# Substitutions in a minibinder against a TetR-family regulator

The target is a TetR-family transcriptional regulator from *Pediococcus claussenii*, or possibly one domain of it. Its site combines a helical surface with neighbouring loops, and the binder is a helical protein of 86 residues. All structures and binding effects here are computed; no binder was made or tested.

Target sequence: MYSDKIFTIKADKRNAITNALLTEFSNYSLADSQVARIVKDANISRGAFYNYFKDLSEAYQYLYGLALKDIHSNITHNPTLSSVDFVNEVRSFLKSTEKSTYYHFIQMHYRYNESYVAKRVVPADSQNNIHWAQTVLSHEVIRDSLLQPSTTNDRLKQLSFVLEKLED

Starting binder: MSELEKKLVKLEEKMGNFWKLPDEEYFKEQKELLKEMEELMKEVAEKIKKSGKDSSDGAILMYMANDLYDMFADVIYAFGLFEKSQ

Structure prediction before any mutation:
Amino acid sequence: MYSDKIFTIKADKRNAITNALLTEFSNYSLADSQVARIVKDANISRGAFYNYFKDLSEAYQYLYGLALKDIHSNITHNPTLSSVDFVNEVRSFLKSTEKSTYYHFIQMHYRYNESYVAKRVVPADSQNNIHWAQTVLSHEVIRDSLLQPSTTNDRLKQLSFVLEKLED
Amino acid sequence: MSELEKKLVKLEEKMGNFWKLPDEEYFKEQKELLKEMEELMKEVAEKIKKSGKDSSDGAILMYMANDLYDMFADVIYAFGLFEKSQ
Repeated sequence: MYSDKIFTIKADKRNAITNALLTEFSNYSLADSQVARIVKDANISRGAFYNYFKDLSEAYQYLYGLALKDIHSNITHNPTLSSVDFVNEVRSFLKSTEKSTYYHFIQMHYRYNESYVAKRVVPADSQNNIHWAQTVLSHEVIRDSLLQPSTTNDRLKQLSFVLEKLED
Repeated sequence: MSELEKKLVKLEEKMGNFWKLPDEEYFKEQKELLKEMEELMKEVAEKIKKSGKDSSDGAILMYMANDLYDMFADVIYAFGLFEKSQ
């Protein structure tokens, strides 16, 4: 998907490019984003941009990978065995996202760009029915909480209540 | 069962460290990590076939399968494999 060439350049230039991507994708959906604004902000040529990234989609995926790295690096992960574990994981992800420099980028992602990223898909094996529900409901709570942050606590309570009932 | 559980614990540790790798290593390591997870997922799935999910071993094996799937999905989601419609 993305070129290793972005890692062959000096760190200060790579950081300038990363910051230009963050600015662009925090202010515009992927569909409305423009290479012209990115290269002006990063102080690089359009040709240099295409040497690092095939297109805007590849640049987006580079930034998205960095964003999730930042968010997950600040969470202590435990195996998700029970409804409590799923709720705690969602809560931790939302808290880490809110404190991240990628916060507005991730909000834009869930608002406009989620179709560009692979979905979490639980296998269609009926033997995993509760796990499927846990995964799907957790994702919906994450998305809806990021789109309307004032609802986060109520959505976490709803998730906890429903997942506990499924384990009964 | 003991060997599968040891492999799972090692993968859990590797997954925890994965998010803290230097950026270049993070982007390079994700493919090998996914391969290791897929291999262990296959081993667990074969054991579930042999013992059945409702046996005493089946409960532990289903736990392992779910844990592996969740870690696998996190890596897949982070790298946004647009070439696959999902």

At the outset, the binder's first two helices lie against target Phe7 and the helical stretch from Tyr62 to Ser73. Its third helix reaches target Thr80, Leu81, Val121 to Pro123 and His131. Each trial modifies the best design so far, and substitutions always refer to the binder.

## Trial 1: Tyr26His + Ala73Gly

This pair ranks far lower than the start, with no reliable pose. Tyr26 had packed against target Gly65 and Lys69 and hydrogen-bonded to the Gly65 backbone, while Ala73 had no stable contact. The smaller, more polar histidine may cover this patch poorly, and glycine may weaken the third helix.

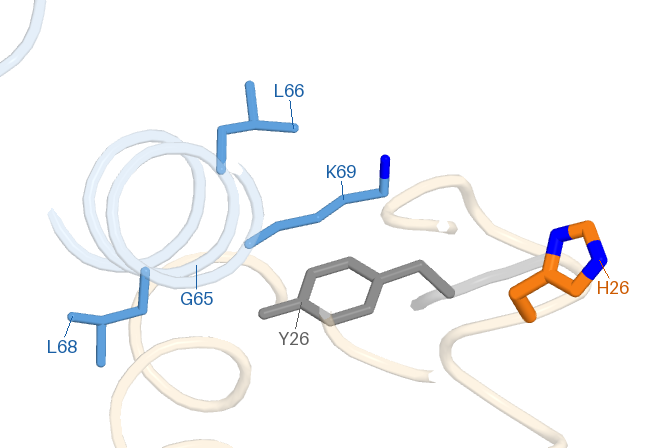
Tyr26His overlaid on the earlier pose near target Gly65 and Lys69, with the old side chain gray, the new one orange and target residues blue. Throughout, dashed lines are the polar contacts of just the one model drawn; some don't hold up in repeat predictions, and the text doesn't count them.

## Trial 2: Asn66Asp + Asp67Asn + Asp74Lys

Predicted affinity decreases. The pose shifts and Lys74 reaches target Phe86, but Asp66 only grazes target His131, to which Asn66 had hydrogen-bonded. Binder Asp70 loses its bond to that histidine too. Disturbing this polar cluster plausibly costs more than the new packing returns.

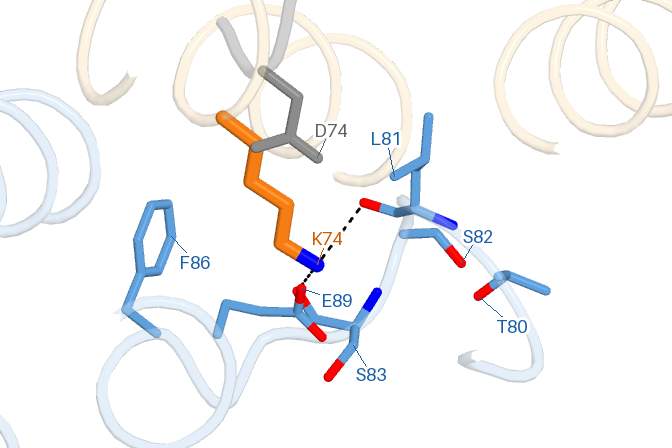
Asp74Lys near target Ser82 and Phe86, with the old binder overlaid on the new pose.

## Trial 3: Leu21Met + Leu81Gln

The variant ranks much lower. Met21 retains the backbone hydrogen bond to target Lys69, and Gln81 rests against target Met1, where the leucine had only brushed Gln61 and Ala118. These modest changes do not explain so large a drop.

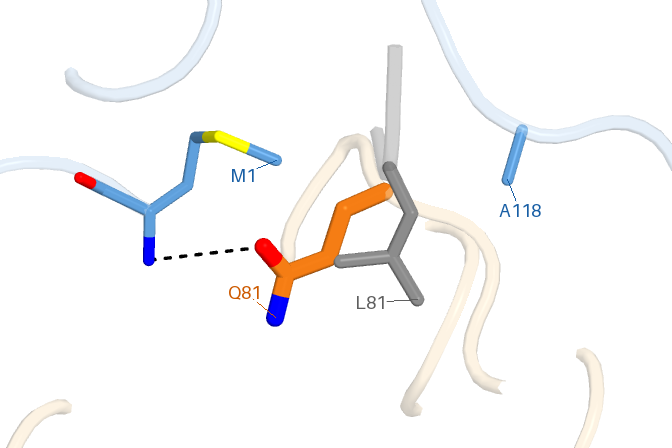
Leu81Gln beside target Met1 and Ala118.

## Trial 4: Glu24Pro + Tyr69Phe + Phe79Met

Predicted affinity falls sharply, and the binder's placement becomes uncertain. Phenylalanine lacks the hydroxyl with which Tyr69 could bond to the backbone of target Val121 and Val122. Proline may distort the second helix where Glu24 met target Phe7, and Phe79 had only skimmed target Gln61. No single cause can be separated out.

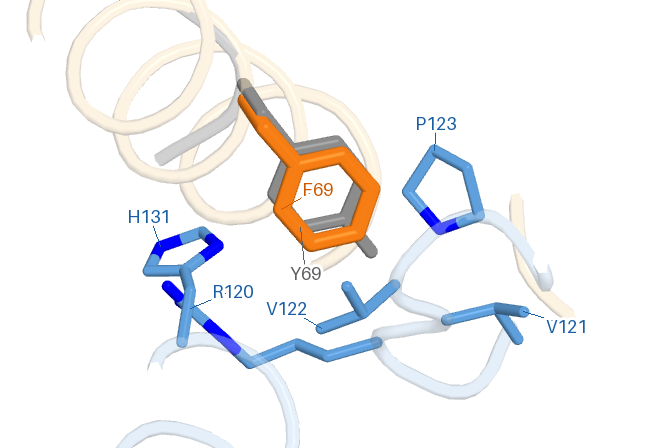
Tyr69Phe overlaid on the earlier pose beside target Val121, Val122, Pro123 and His131.

## Trial 5: Tyr26Glu + Phe27Met + Asp70Trp

This design ranks far lower and has no dependable pose. It removes both aromatic rings beside target Gly65, including that of Phe27, which also touched target Tyr2, Phe7, Tyr62 and Leu66. Bulky tryptophan replaces a carboxylate that bonded to target Thr80 and His131, so both ends of the site may suffer.

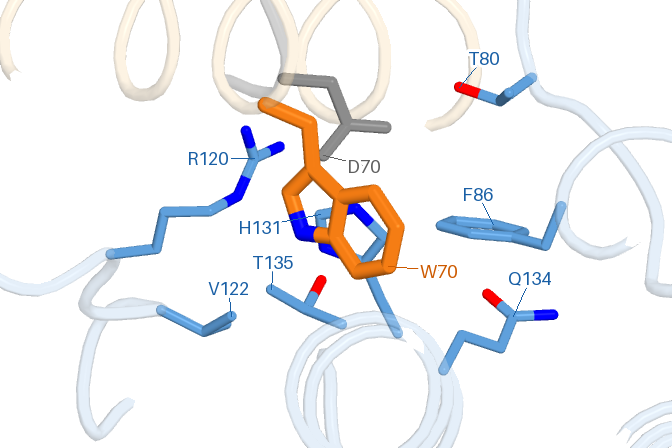
Asp70Trp overlaid on the earlier pose near target Thr80, Arg120 and His131.

## Trial 6: Tyr26Asp + Phe79Tyr + Gln86Trp

A large decrease in predicted affinity follows, again without a settled pose. Of the replaced residues, only Tyr26 had substantial target contact. A short, charged aspartate is probably a poor cover for target Gly65 and the aliphatic part of Lys69, although the other substitutions may contribute.

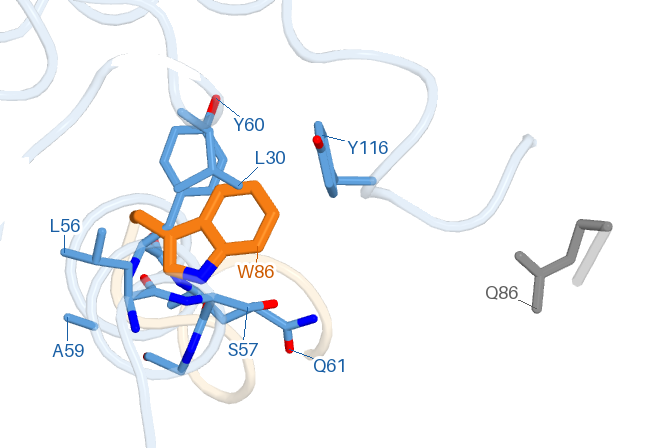
Gln86Trp overlaid on the earlier pose near target Glu58, Gln61 and Tyr116.

## Trial 7: Trp19Tyr + Gly80Ser

These substitutions rank lower. Tyr19 still lies against target Leu68, His72 and Ser73, but exchanges packing on Lys69 for a backbone hydrogen bond. Ser80 loses the glycine's backbone bond to target Gln61. The smaller ring may fill its site less well, or the binder's loop may need glycine's flexibility.

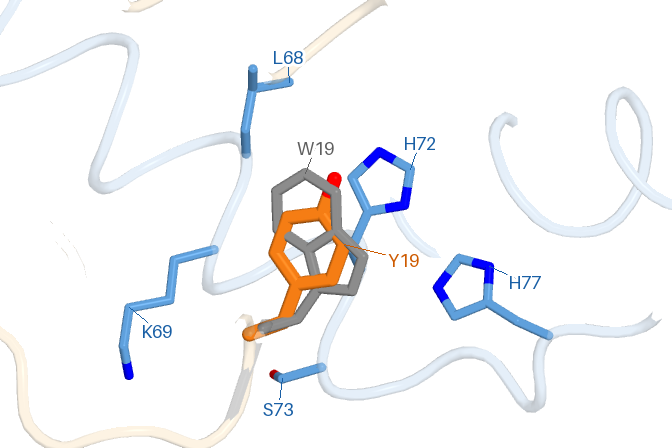
Trp19Tyr against target Leu68, Lys69, His72 and Ser73.

## Trial 8: Met62Tyr + Phe79Tyr

Predicted affinity decreases markedly. Tyr62 keeps the methionine's contact with target Gln127 but loses Asn128, and binder Tyr77 leaves target Leu68. Tyr79 remains marginal to the interface. The contacts hardly account for the size of the loss, and the binder's own packing may be involved.

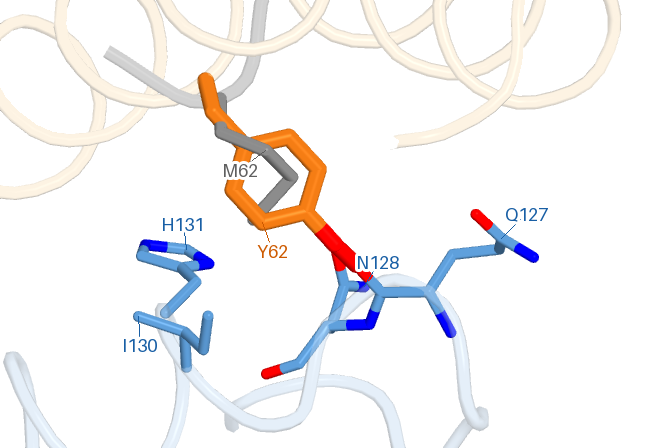
Met62Tyr near target Gln127 and Asn128, with the old binder overlaid on the new pose.

## Trial 9: Glu12His + Tyr26Phe

This pair ranks higher and becomes the best design so far. His12 packs against target Asn78 and Pro79, whereas the glutamate only grazed the proline. As the pose shifts, binder Leu8 and Asp67 also meet target Pro79, and Asp67 bonds to the backbone of target Thr80.

Phe26 gives up target Gly65 but stays on Lys69. Given the results with histidine, glutamate and aspartate, a large hydrophobic ring seems to matter more here than the hydroxyl. Both substitutions carry forward, and neither can be credited alone.

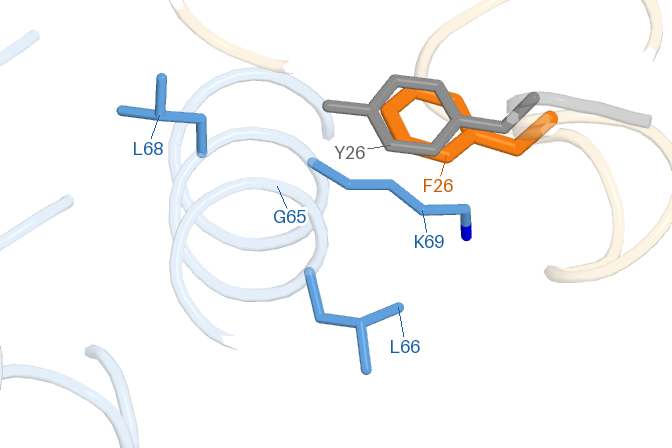
Tyr26Phe beside target Gly65, Leu66, Leu68 and Lys69.

## Trial 10: Glu24Leu + Phe27Ile + Asn66Ser

Predicted affinity is essentially unchanged, and the substitutions are not kept. Ile27 retains target Phe7 but loses Tyr2, Tyr62 and Leu66, while Leu24 only brushes Phe7. Ser66 stays against target His131 and adds a hydrogen bond to Gln134, which may offset the reduced packing.

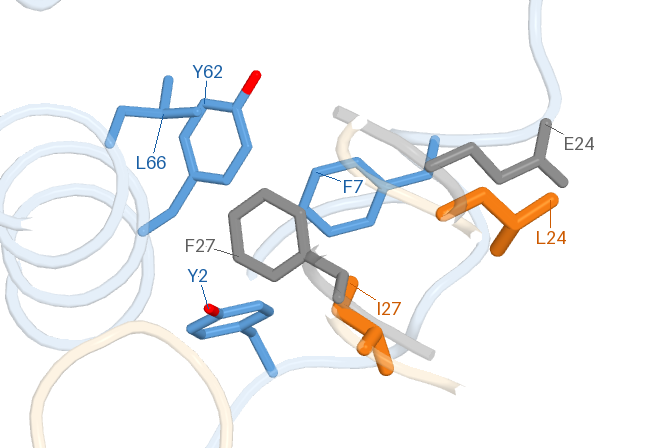
Phe27Ile + Glu24Leu near target Tyr2, Phe7, Tyr62 and Leu66.

## Trial 11: Asp67Asn + Tyr77Phe

The variant ranks below the best design so far. Asn67 keeps a hydrogen bond to target Thr80 but loses the one to its backbone, and both it and binder Leu8 leave target Pro79. Aspartate may be the better acceptor for this loop. Phe77 meanwhile moves from target Tyr64, Val117 and Ala118 to Arg120, giving up a backbone bond to Gln61.

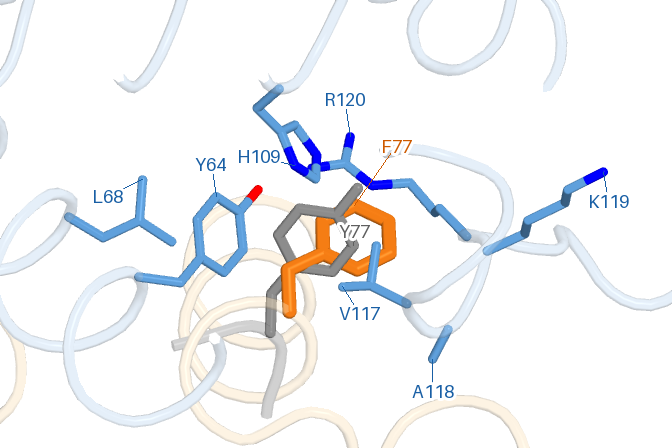
Tyr77Phe among target Tyr64, Val117, Ala118 and Arg120.

## Trial 12: Leu8Gln + Lys53Phe + Asp70Pro

Predicted affinity drops steeply. Gln8 loses target Pro79, and Phe53 stays peripheral. In a shifted pose, Pro70 lies against target Ile142 instead of bonding to His131, and binder Asp67 loses its bond to the target Thr80 backbone. Proline removes the carboxylate and probably distorts the helix that presents these residues.

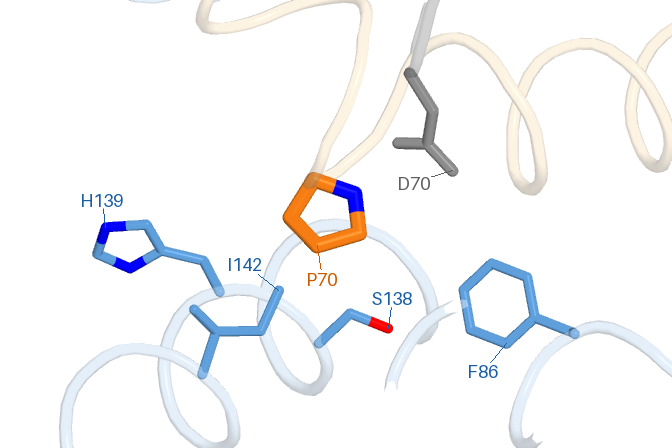
Asp70Pro near target Phe86 and Ile142, with the old binder overlaid on the new pose.

## Trial 13: Phe27Tyr + Asp74Glu + Tyr77Pro

This combination ranks lower. Tyr27 adds hydrogen bonds to the backbone of target Tyr62 and Leu66, but the pose shifts and Glu74 bonds to target His72 in place of the aspartate's salt bridge with Arg120. Pro77 and binder Ala78 no longer bond to target Gln61. These losses appear to outweigh the added bonds.

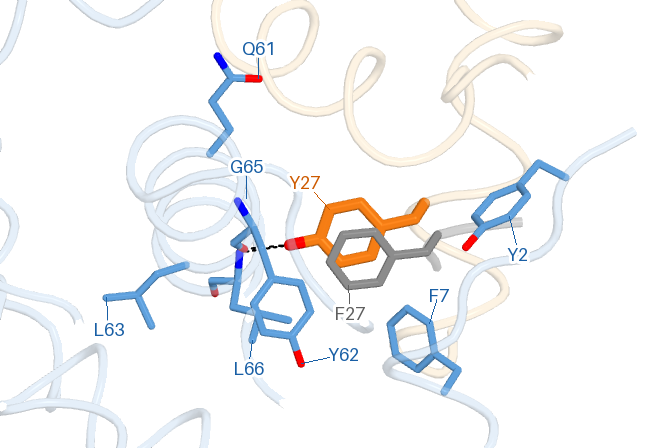
Phe27Tyr against target Phe7, Tyr62, Gly65 and Leu66.

## Trial 14: Tyr77Gly + Phe82Glu + Glu83Trp

Predicted affinity increases, and all three substitutions enter the best design so far. Gly77 sheds the tyrosine's packing but preserves the backbone bond to target Gln61, which the phenylalanine and proline variants lost. Glu82 gives up target Ala118, and neither it nor Trp83 makes a stable contact.

Elsewhere, binder Ile60 gains target Leu81, and binder Tyr69 regains target Val122 and Pro123. Removing bulk may let the third helix seat better, although no substitution is isolated.

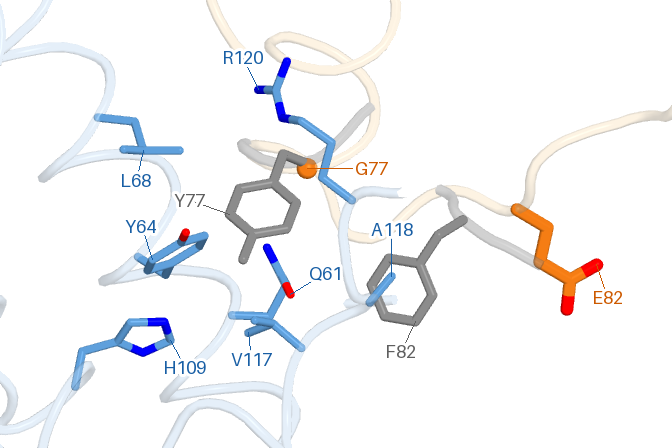
Tyr77Gly + Phe82Glu near target Gln61, Tyr64, Val117 and Ala118.

## Trial 15: Asp70Pro + Asp74Ser + Phe79Gly

The design ranks far lower. Both aspartates had formed salt bridges with target Arg120, and Asp70 also bonded to His131. In the shifted pose, Pro70 meets target Phe86 and Ser74 bonds to target His72, while Gly79 remains marginal. Lost charge pairing and a destabilized helix are both plausible causes.

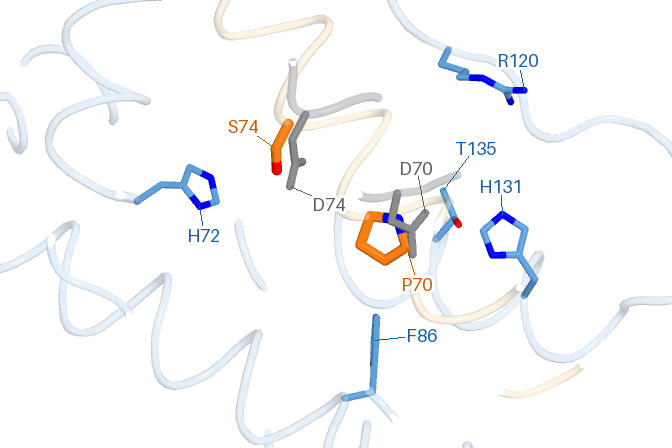
Asp70Pro + Asp74Ser near target His72, Phe86, Arg120 and His131.

## Trial 16: Asp23Val + Tyr69Trp

The ranking scarcely moves, so this pair is not adopted. Val23 trades a salt bridge with target Lys69 for packing on Phe7. Trp69 loses the hydrogen bond to the target Val121 backbone but extends its packing to Arg120. In both places, added surface may compensate for a lost polar interaction.

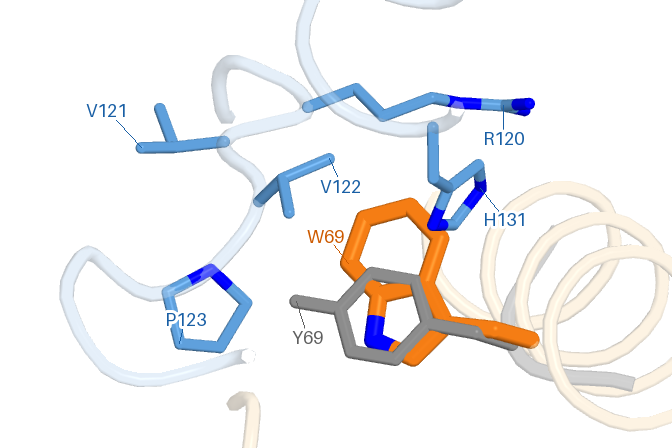
Tyr69Trp against target Arg120, Val121, Val122, Pro123 and His131.

## The final design

The best design overall comes from trial 14 and carries Glu12His + Tyr26Phe + Tyr77Gly + Phe82Glu + Glu83Trp. It ranks higher than the start, and its interface is predicted with confidence.

Final binder: MSELEKKLVKLHEKMGNFWKLPDEEFFKEQKELLKEMEELMKEVAEKIKKSGKDSSDGAILMYMANDLYDMFADVIGAFGLEWKSQ

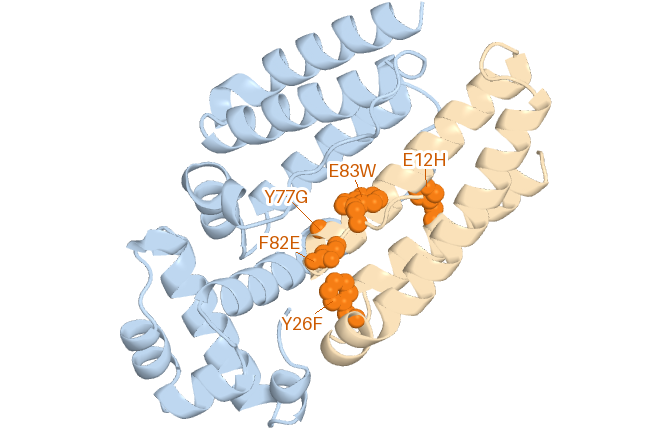
The final complex, with the target pale blue, the binder pale orange and side chains that differ from the start as orange spheres.

## What the target wants from a binder

Because every trial combines substitutions, preferences at single positions remain inferences. Along the target's helical surface, the predictions favor large hydrophobic side chains: Trp19 against target Leu68 to Ser73, Phe26 against target Lys69, and Phe27 against target Phe7, Tyr62 and Leu66. Around target Pro79, they favor packing by binder Leu8, Val9 and His12.

On the third helix, they favor precisely placed polar groups. Binder Asp67 bonds to target Thr80, Asp70 and Asp74 pair with target Arg120, and a neutral polar residue at binder position 66 meets target His131. Binder position 69 suits tyrosine or tryptophan over target Val121 to Pro123. At the helix end, backbone bonds from binder positions 77 and 78 to target Gln61 appear more valuable than side-chain bulk.

The predictions disfavor helical prolines, small polar or acidic residues at binder position 26, and replacement of the three aspartates on this helix. Every variant that changes binder Phe79 also ranks far lower, so it is best retained despite its slight contact with the target.